Reading a nanobody interface through its mutants

The target is the putative Se/S carrier protein-like domain-containing protein from Clostridia, possibly a single domain of it: MTILAVFRSRAQCMDYAGRLYKYGVAAQTVSAPKEAHIGCGLCVRFDSAAFVRAQAVLRLGRYSAFKGFYKMEYRNGRPVVAPYSAVYGG

The starting binder, a nanobody numbered sequentially along its chain, is: QVKLQESGGGLVQPGGSLRLSCASSVPIFSRYDVGWYRQAPGKQRELVAGITAGGYKLYADSVKGRFTISRDDAKNTVFLQMNSLTTEDTAVYYCNAKRKLNGRYYDYWGQGTQVTVSS

All structures and binding effects here are computed estimates that no experiment has tested.

Which way does Y56E/K100L/N102R shift affinity? Sharply downward, the prediction says. The binder's Tyr56, in CDR2, lies against the target's Val52, Arg53 and Ala56, whereas Glu56 meets Leu60 in a different binding pose. In CDR3, Leu100 reaches the target's Ala49 and Ala50, and Arg102 makes no lasting contact. Losing the aromatic ring may unseat the binder, and the starting design remains the current lead.

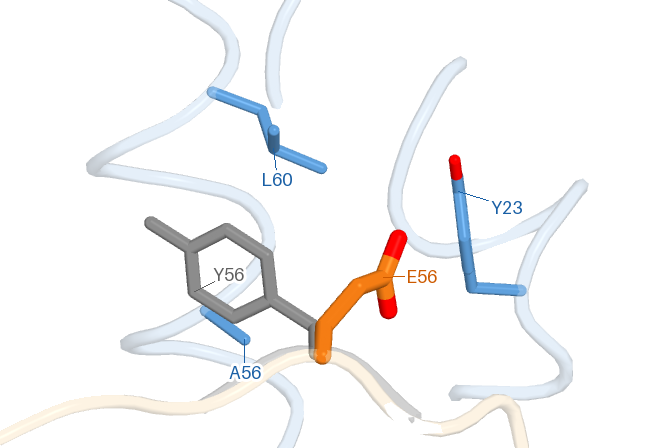
Y56E near the target's Tyr23, Ala56 and Leu60, with the old binder overlaid on the new pose (old side chain gray, new orange, target blue). Only one of the repeated predictions is pictured each time, with dashes for its possible hydrogen bonds; a bond that most other predictions lack is treated as absent in the text.

Would G54M/Y59F/K100Y mature affinity? No, predicted affinity stays about flat. Met54 in CDR2 and Tyr100 in CDR3 find no steady partner, and Phe59 only grazes the target's Tyr23, as the tyrosine did. The binder's Tyr105 gains contacts with the target's Gly61 and Arg62, to no evident benefit. Nothing is carried forward.

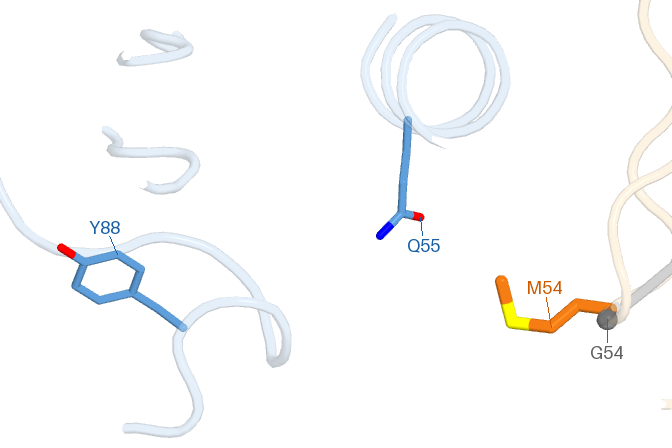
G54M with the target's Gln55 and Tyr88.

Is a colleague right to expect Y106L/D107E to bind more poorly than the current lead? No, it is predicted to bind more strongly. In CDR3, Asp107 hardly reaches the target's Arg62, but Glu107, one methylene longer, forms a salt bridge with it. The binder's Tyr105 also settles against Arg62, while Lys98 trades packing on the target's Leu60 for a hydrogen bond to its backbone. Position 106 has no steady contact before or after, so the salt bridge is the likelier explanation, though it is not isolated. Both replacements enter the current lead.

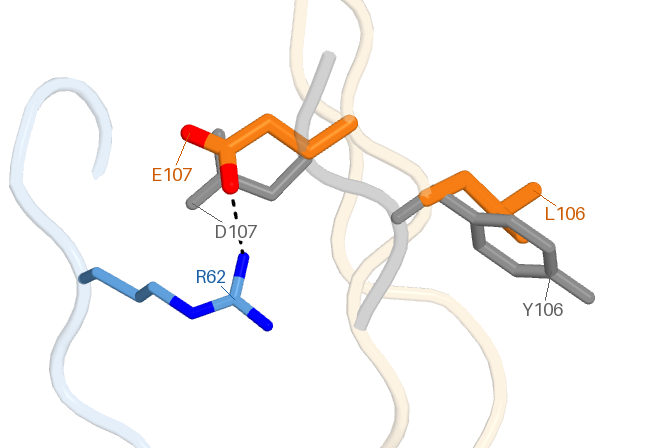
D107E and Y106L with the target's Arg62.

Is Y59F/K100L a help, a hindrance or neither? Neither, really, as modeled. Phe59 still skims the target's Tyr23, and Leu100 gives up the lysine's faint touch on Tyr63 and Phe66. Elsewhere the binder's Thr52 gains packing on Leu60 while its framework loosens around Tyr23. Both replacements seem peripheral, and neither is kept.

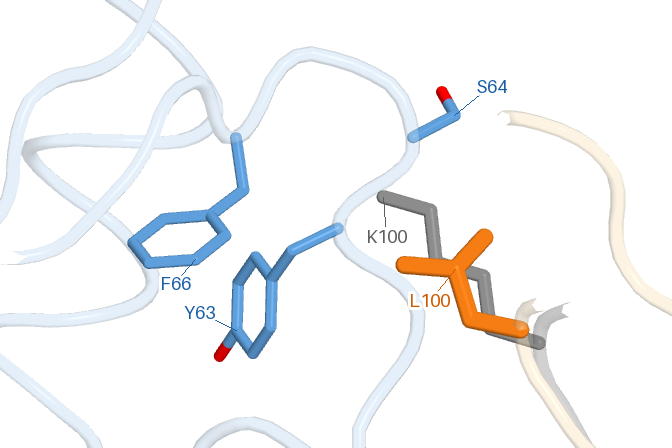
K100L with the target's Tyr63, Ser64 and Phe66.

Where does D33E/G50R/Y105N send affinity? Far down, by prediction, with no reliable pose. In the current lead, Asp33 of CDR1 forms a salt bridge with the target's Arg59, Gly50 of CDR2 sits near Leu60, and Tyr105 rests on Arg62 and Tyr63, hydrogen bonding to the latter's backbone. A bulky arginine could crowd Leu60, and asparagine offers much less surface than tyrosine, but the effects cannot be separated.

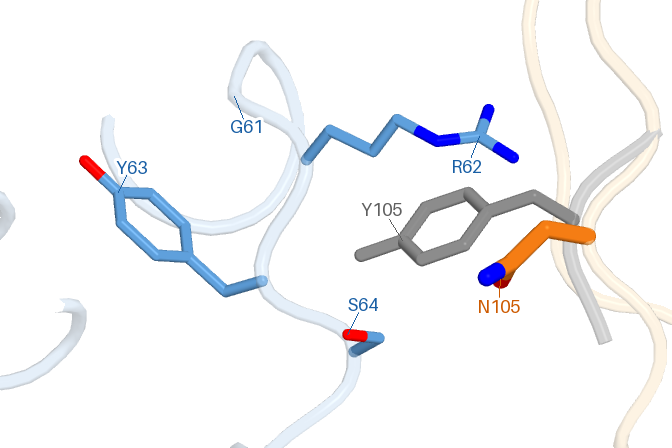
Y105N overlaid on the earlier pose, beside the target's Gly61, Arg62, Tyr63 and Ser64.

Does G35N/I51L/L58E count as affinity maturation? No, expected affinity erodes badly, and no convincing complex forms. The binder's Gly35 and Ile51 only brush the target's Leu60, but its Leu58, in CDR2, nestles among the target's Tyr23, Val57 and Leu60. Burying a carboxylate in that hydrophobic patch would be costly, which makes Glu58 the main suspect.

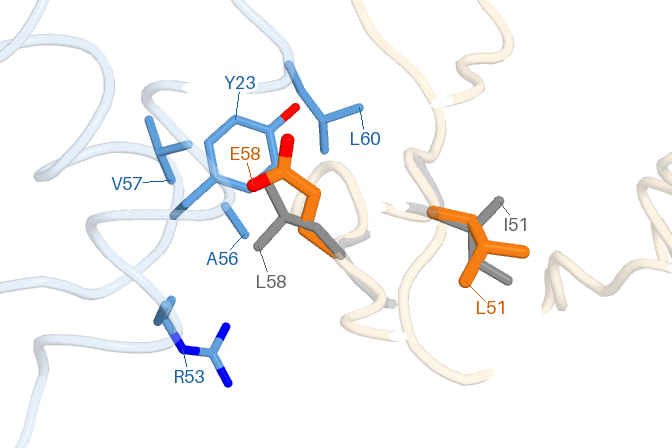
L58E and I51L overlaid on the earlier pose, with the target's Tyr23, Val57 and Leu60.

Would you agree that G50M/T52Y/K98T binds more poorly than the current lead? You would have the prediction with you: it fares far worse and has no dependable pose. Two small CDR2 residues, Gly50 near the target's Leu60 and Thr52 against its Ala56, become large ones that may not fit. The lysine that hydrogen bonds to Leu60's backbone and packs on the target's Gly61 goes too.

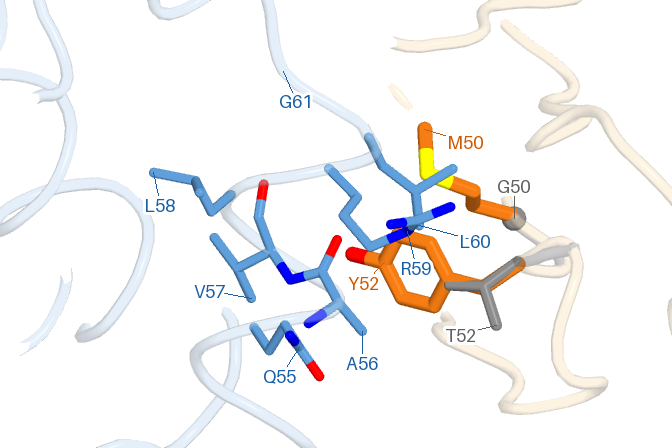
T52Y and G50M overlaid on the earlier pose, along the target's Gln55 to Gly61.

What is your verdict on D33N/Y56E/E107D? A severe hindrance in the model, which cannot place the binder with confidence. Asn33 lacks the charge to pair with the target's Arg59, and Asp107 is the shorter acid that scarcely reached Arg62. Glu56 removes a ring that, in the current lead, also hydrogen bonds to the target's Arg53. Any of these could contribute.

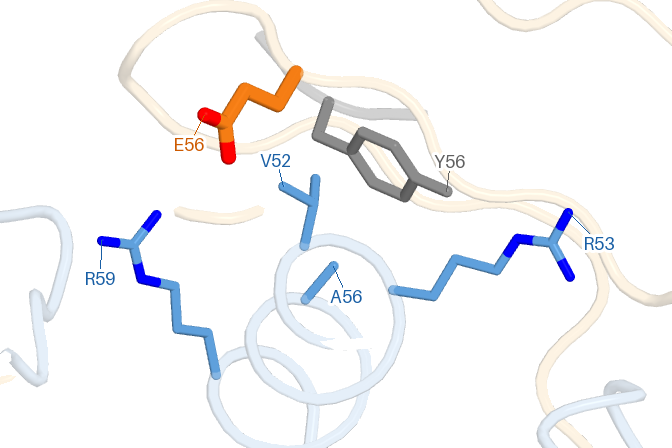
Y56E with the target's Val52, Arg53, Ala56 and Arg59.

Does G50A/Y56L move affinity up or down? Predicted affinity drops steeply, and the pose becomes uncertain. Leucine keeps the binder's position 56 hydrophobic but lacks tyrosine's flat face and hydroxyl, so greasiness alone may not satisfy the target's Val52, Arg53 and Ala56. Yet even the added methyl of Ala50, near the target's Leu60, could be responsible.

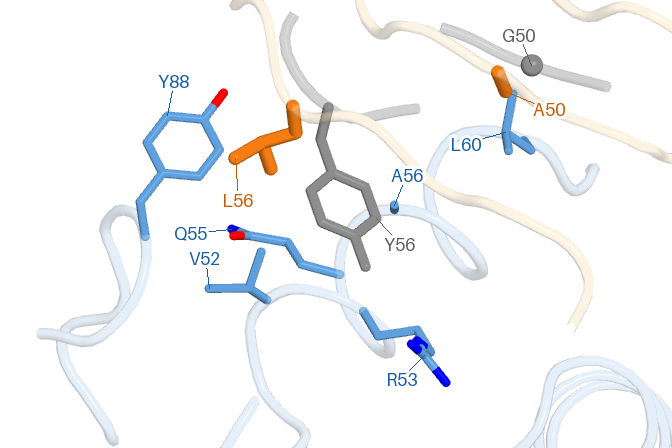
Y56L and G50A with the target's Val52, Arg53, Ala56 and Leu60.

Is G50S/A53L/Y105T a maturing change? No, modeled affinity suffers greatly. Ser50 and Leu53 in CDR2 stay marginal to the target's Leu60 and Arg59. Thr105 still touches Arg62 but loses the packing and backbone hydrogen bond at Tyr63. The binder's framework also slips: Tyr37 loses its hydrogen bond to Leu60's backbone, Leu47 its backbone bond to Tyr23, and Ala60 its packing there. Both the loop and the framework thus appear less well anchored.

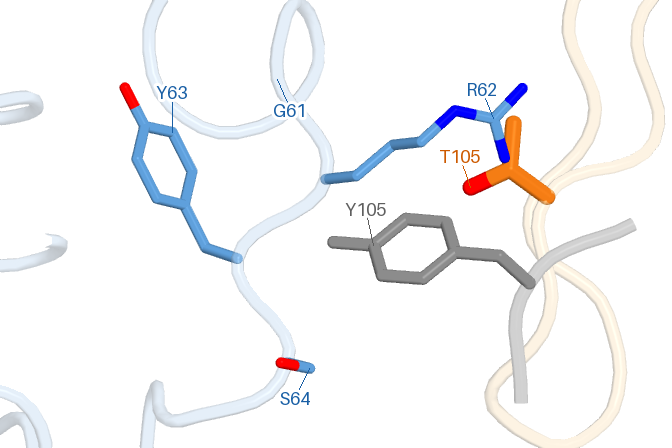
Y105T with the target's Gly61, Arg62, Tyr63 and Ser64.

Suppose a colleague says Y56I/K98R weakens binding; does the prediction agree? Yes, emphatically, and it yields no trustworthy pose. Branched isoleucine is probably a poor substitute for a ring spread across the target's Val52, Arg53 and Ala56. Arg98 preserves the positive charge but brings a broader tip near the target's Leu60 and Gly61, so it may share the blame.

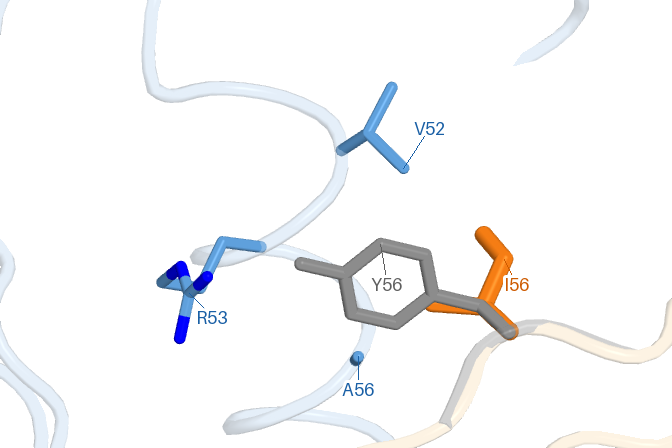
Y56I overlaid on the earlier pose, with the target's Val52, Arg53 and Ala56.

Should V34L/G35W/K98M help, hinder or do neither? It is predicted to hinder heavily, leaving no credible pose. Val34 and Gly35 of CDR1 lie at the fringe of the target's Leu60, where tryptophan would need far more room than glycine. Met98 cannot make the lysine's side-chain hydrogen bonds, but we cannot judge it apart from that added bulk.

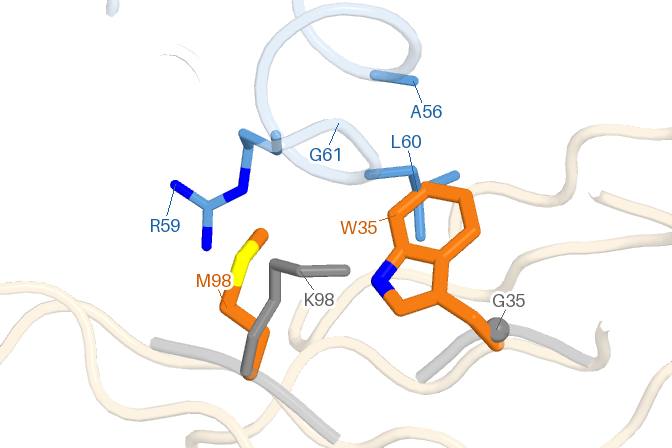
K98M and G35W overlaid on the earlier pose, with the target's Ala56, Arg59, Leu60 and Gly61.

In which direction does D33Y/Y59E take affinity? Downward, according to the model. Tyr33 packs on the target's Arg59 and Leu60 but forfeits the salt bridge. Glu59 makes a backbone hydrogen bond with the target's Arg53, the binder's Asp61 engages Lys22, and a like-charge approach between the binder's Lys64 and Arg53 disappears. These gains apparently fall short, perhaps because the lost charge pair matters more. The current lead stands.

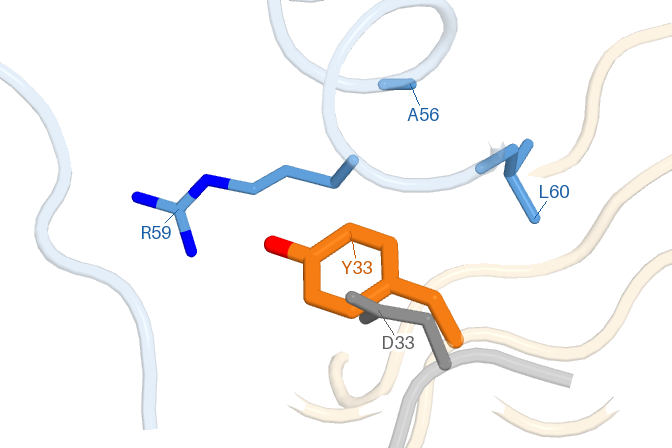
D33Y with the target's Ala56, Arg59 and Leu60.

Could D33E/Y56K mature affinity? No, the computed loss is large, with no settled pose. Lys56 replaces the ring with a positive charge beside the target's Arg53, a likely repulsion. Glu33 keeps its charge, although its extra length might misalign the salt bridge to the target's Arg59.

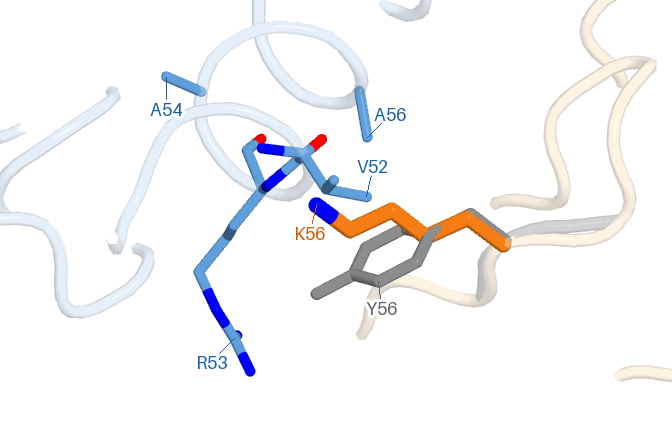
Y56K overlaid on the earlier pose, with the target's Val52, Arg53 and Ala56.

Is it true that Y56L/K98R/R99S binds less well than the current lead? Yes, far less well in the prediction, and its placement is unresolved. Arg99 in CDR3 has no steady contact to lose, so attention falls on the ring removed from the target's helix and on Arg98 near its Leu60 and Gly61. Every mutant lacking Tyr56 has fared very badly, though each carries other replacements.

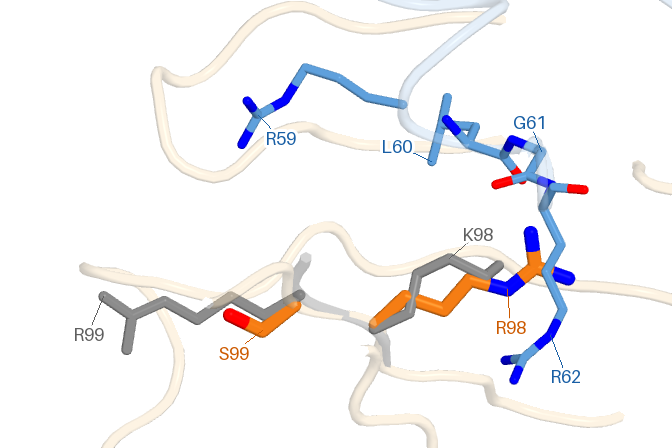
K98R and R99S overlaid on the earlier pose, with the target's Arg59 to Arg62.

How would you judge K98L/K100L/L101R: help, hindrance or neither? A help, as predicted. Leu98 gives up the hydrogen bond to the target's Leu60 and packs on Gly61 and Arg62, while Leu100 and Arg101 have no lasting contact. Elsewhere the binder's Leu47 reaches the target's Arg19, Leu58 reaches Ala56, and Asp61 bonds backbone to backbone with Lys22. A compact, neutral side chain may suit Arg62's neighborhood better than lysine. K100L made little difference in an earlier pair, which points toward Leu98 without excluding Arg101. All three join the current lead.

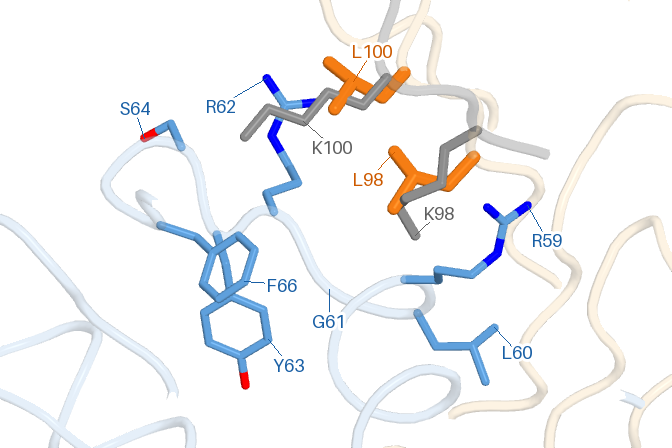
K98L and K100L with the target's Arg59 to Ser64 and Phe66.

What shift do you expect from A53Q/Y59I/L98E? A steep fall in predicted affinity, without a believable pose. Glu98 might seem a partner for the target's Arg62, but it replaces leucine's packing on Gly61 and Arg62 with a charge that may be hard to bury. The CDR2 replacements, at the edges of the target's Arg59 and Tyr23, could also matter.

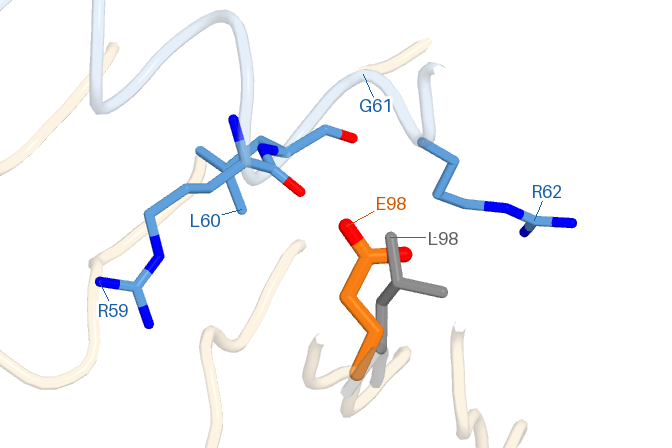
L98E with the target's Arg59, Leu60, Gly61 and Arg62.

Would you call A53T/Y59F affinity-maturing? No, it erodes modeled affinity severely. Thr53 gains a hydrogen bond to the target's Arg59, and Tyr56 one to Arg53, while the binder's Leu47 and Asp61 lose their packing on Arg19 and Lys22. Phe59, still grazing Tyr23, was tolerated in earlier backgrounds, so suspicion falls on Thr53. The contacts do not explain so large a drop.

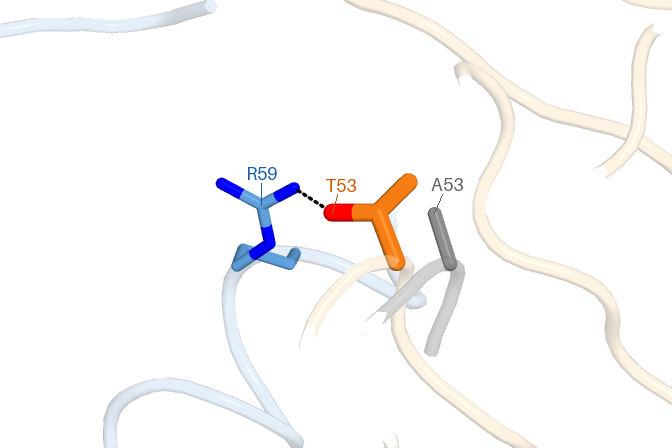
A53T with the target's Arg59.

Is a colleague justified in thinking T52I/G103N binds more poorly than the current lead? Yes, the prediction is for weaker binding. Ile52 keeps threonine's contact with the target's Ala56 and adds Leu60, but the binder's Leu58 loses both, and Leu47 leaves Arg19. Asn103 in CDR3 finds no steady partner. The larger isoleucine may displace a better-placed neighbor, which new hydrogen bonds to the target's Arg53 and Arg62 seemingly fail to offset.

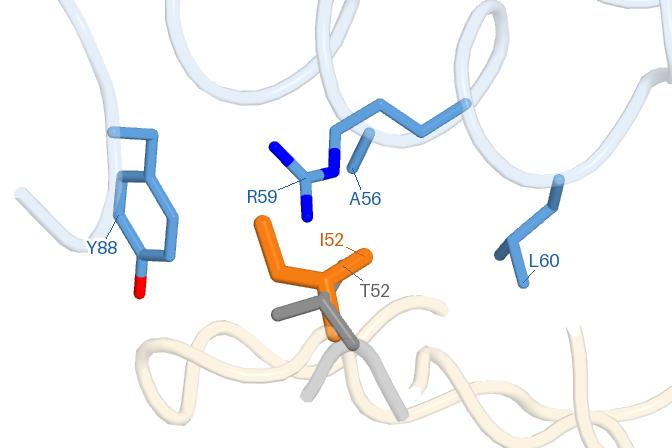
T52I with the target's Ala56, Arg59, Leu60 and Tyr88.

The best design overall carries K98L/K100L/L101R/Y106L/D107E and is predicted to bind far better than the start, with moderate confidence in its interface. Its sequence is: QVKLQESGGGLVQPGGSLRLSCASSVPIFSRYDVGWYRQAPGKQRELVAGITAGGYKLYADSVKGRFTISRDDAKNTVFLQMNSLTTEDTAVYYCNALRLRNGRYLEYWGQGTQVTVSS

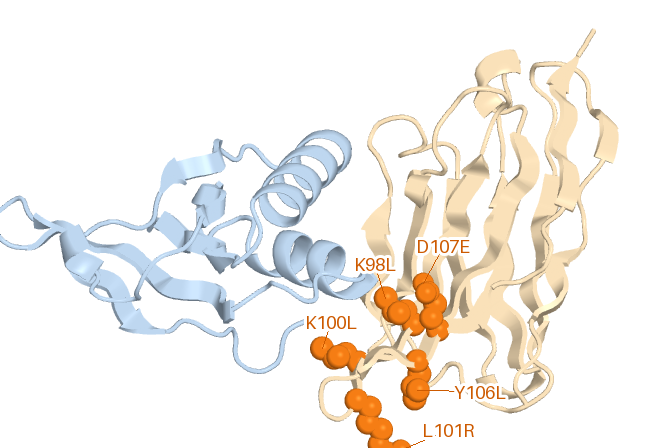
The final complex, with the target pale blue, the binder pale orange and the changed side chains as orange spheres.

What, then, does this target want? The predictions favor hydrophobic cover for its helical patch of Tyr23, Ala56, Val57 and Leu60, supplied by the binder's Leu47, Leu58 and small Thr52, with Tyr56 across the target's Val52 and Arg53. The binder's Tyr37, Leu47 and Asp61 add hydrogen bonds involving the backbone. The target's Arg59 and Arg62 call for acids of suitable reach, Asp33 and Glu107, and its loop from Gly61 to Ser64 is best served by Leu98 and Tyr105.

The predictions argue against losing either Tyr56 or Tyr105, putting charge at binder positions 58 or 98, and enlarging Gly35, Gly50, Thr52 or Ala53, although these lessons all come from combined replacements. Position 100 looks tolerant. Above all, they favor preserving the existing packing, since an extra hydrogen bond does not reliably make up for disturbing it.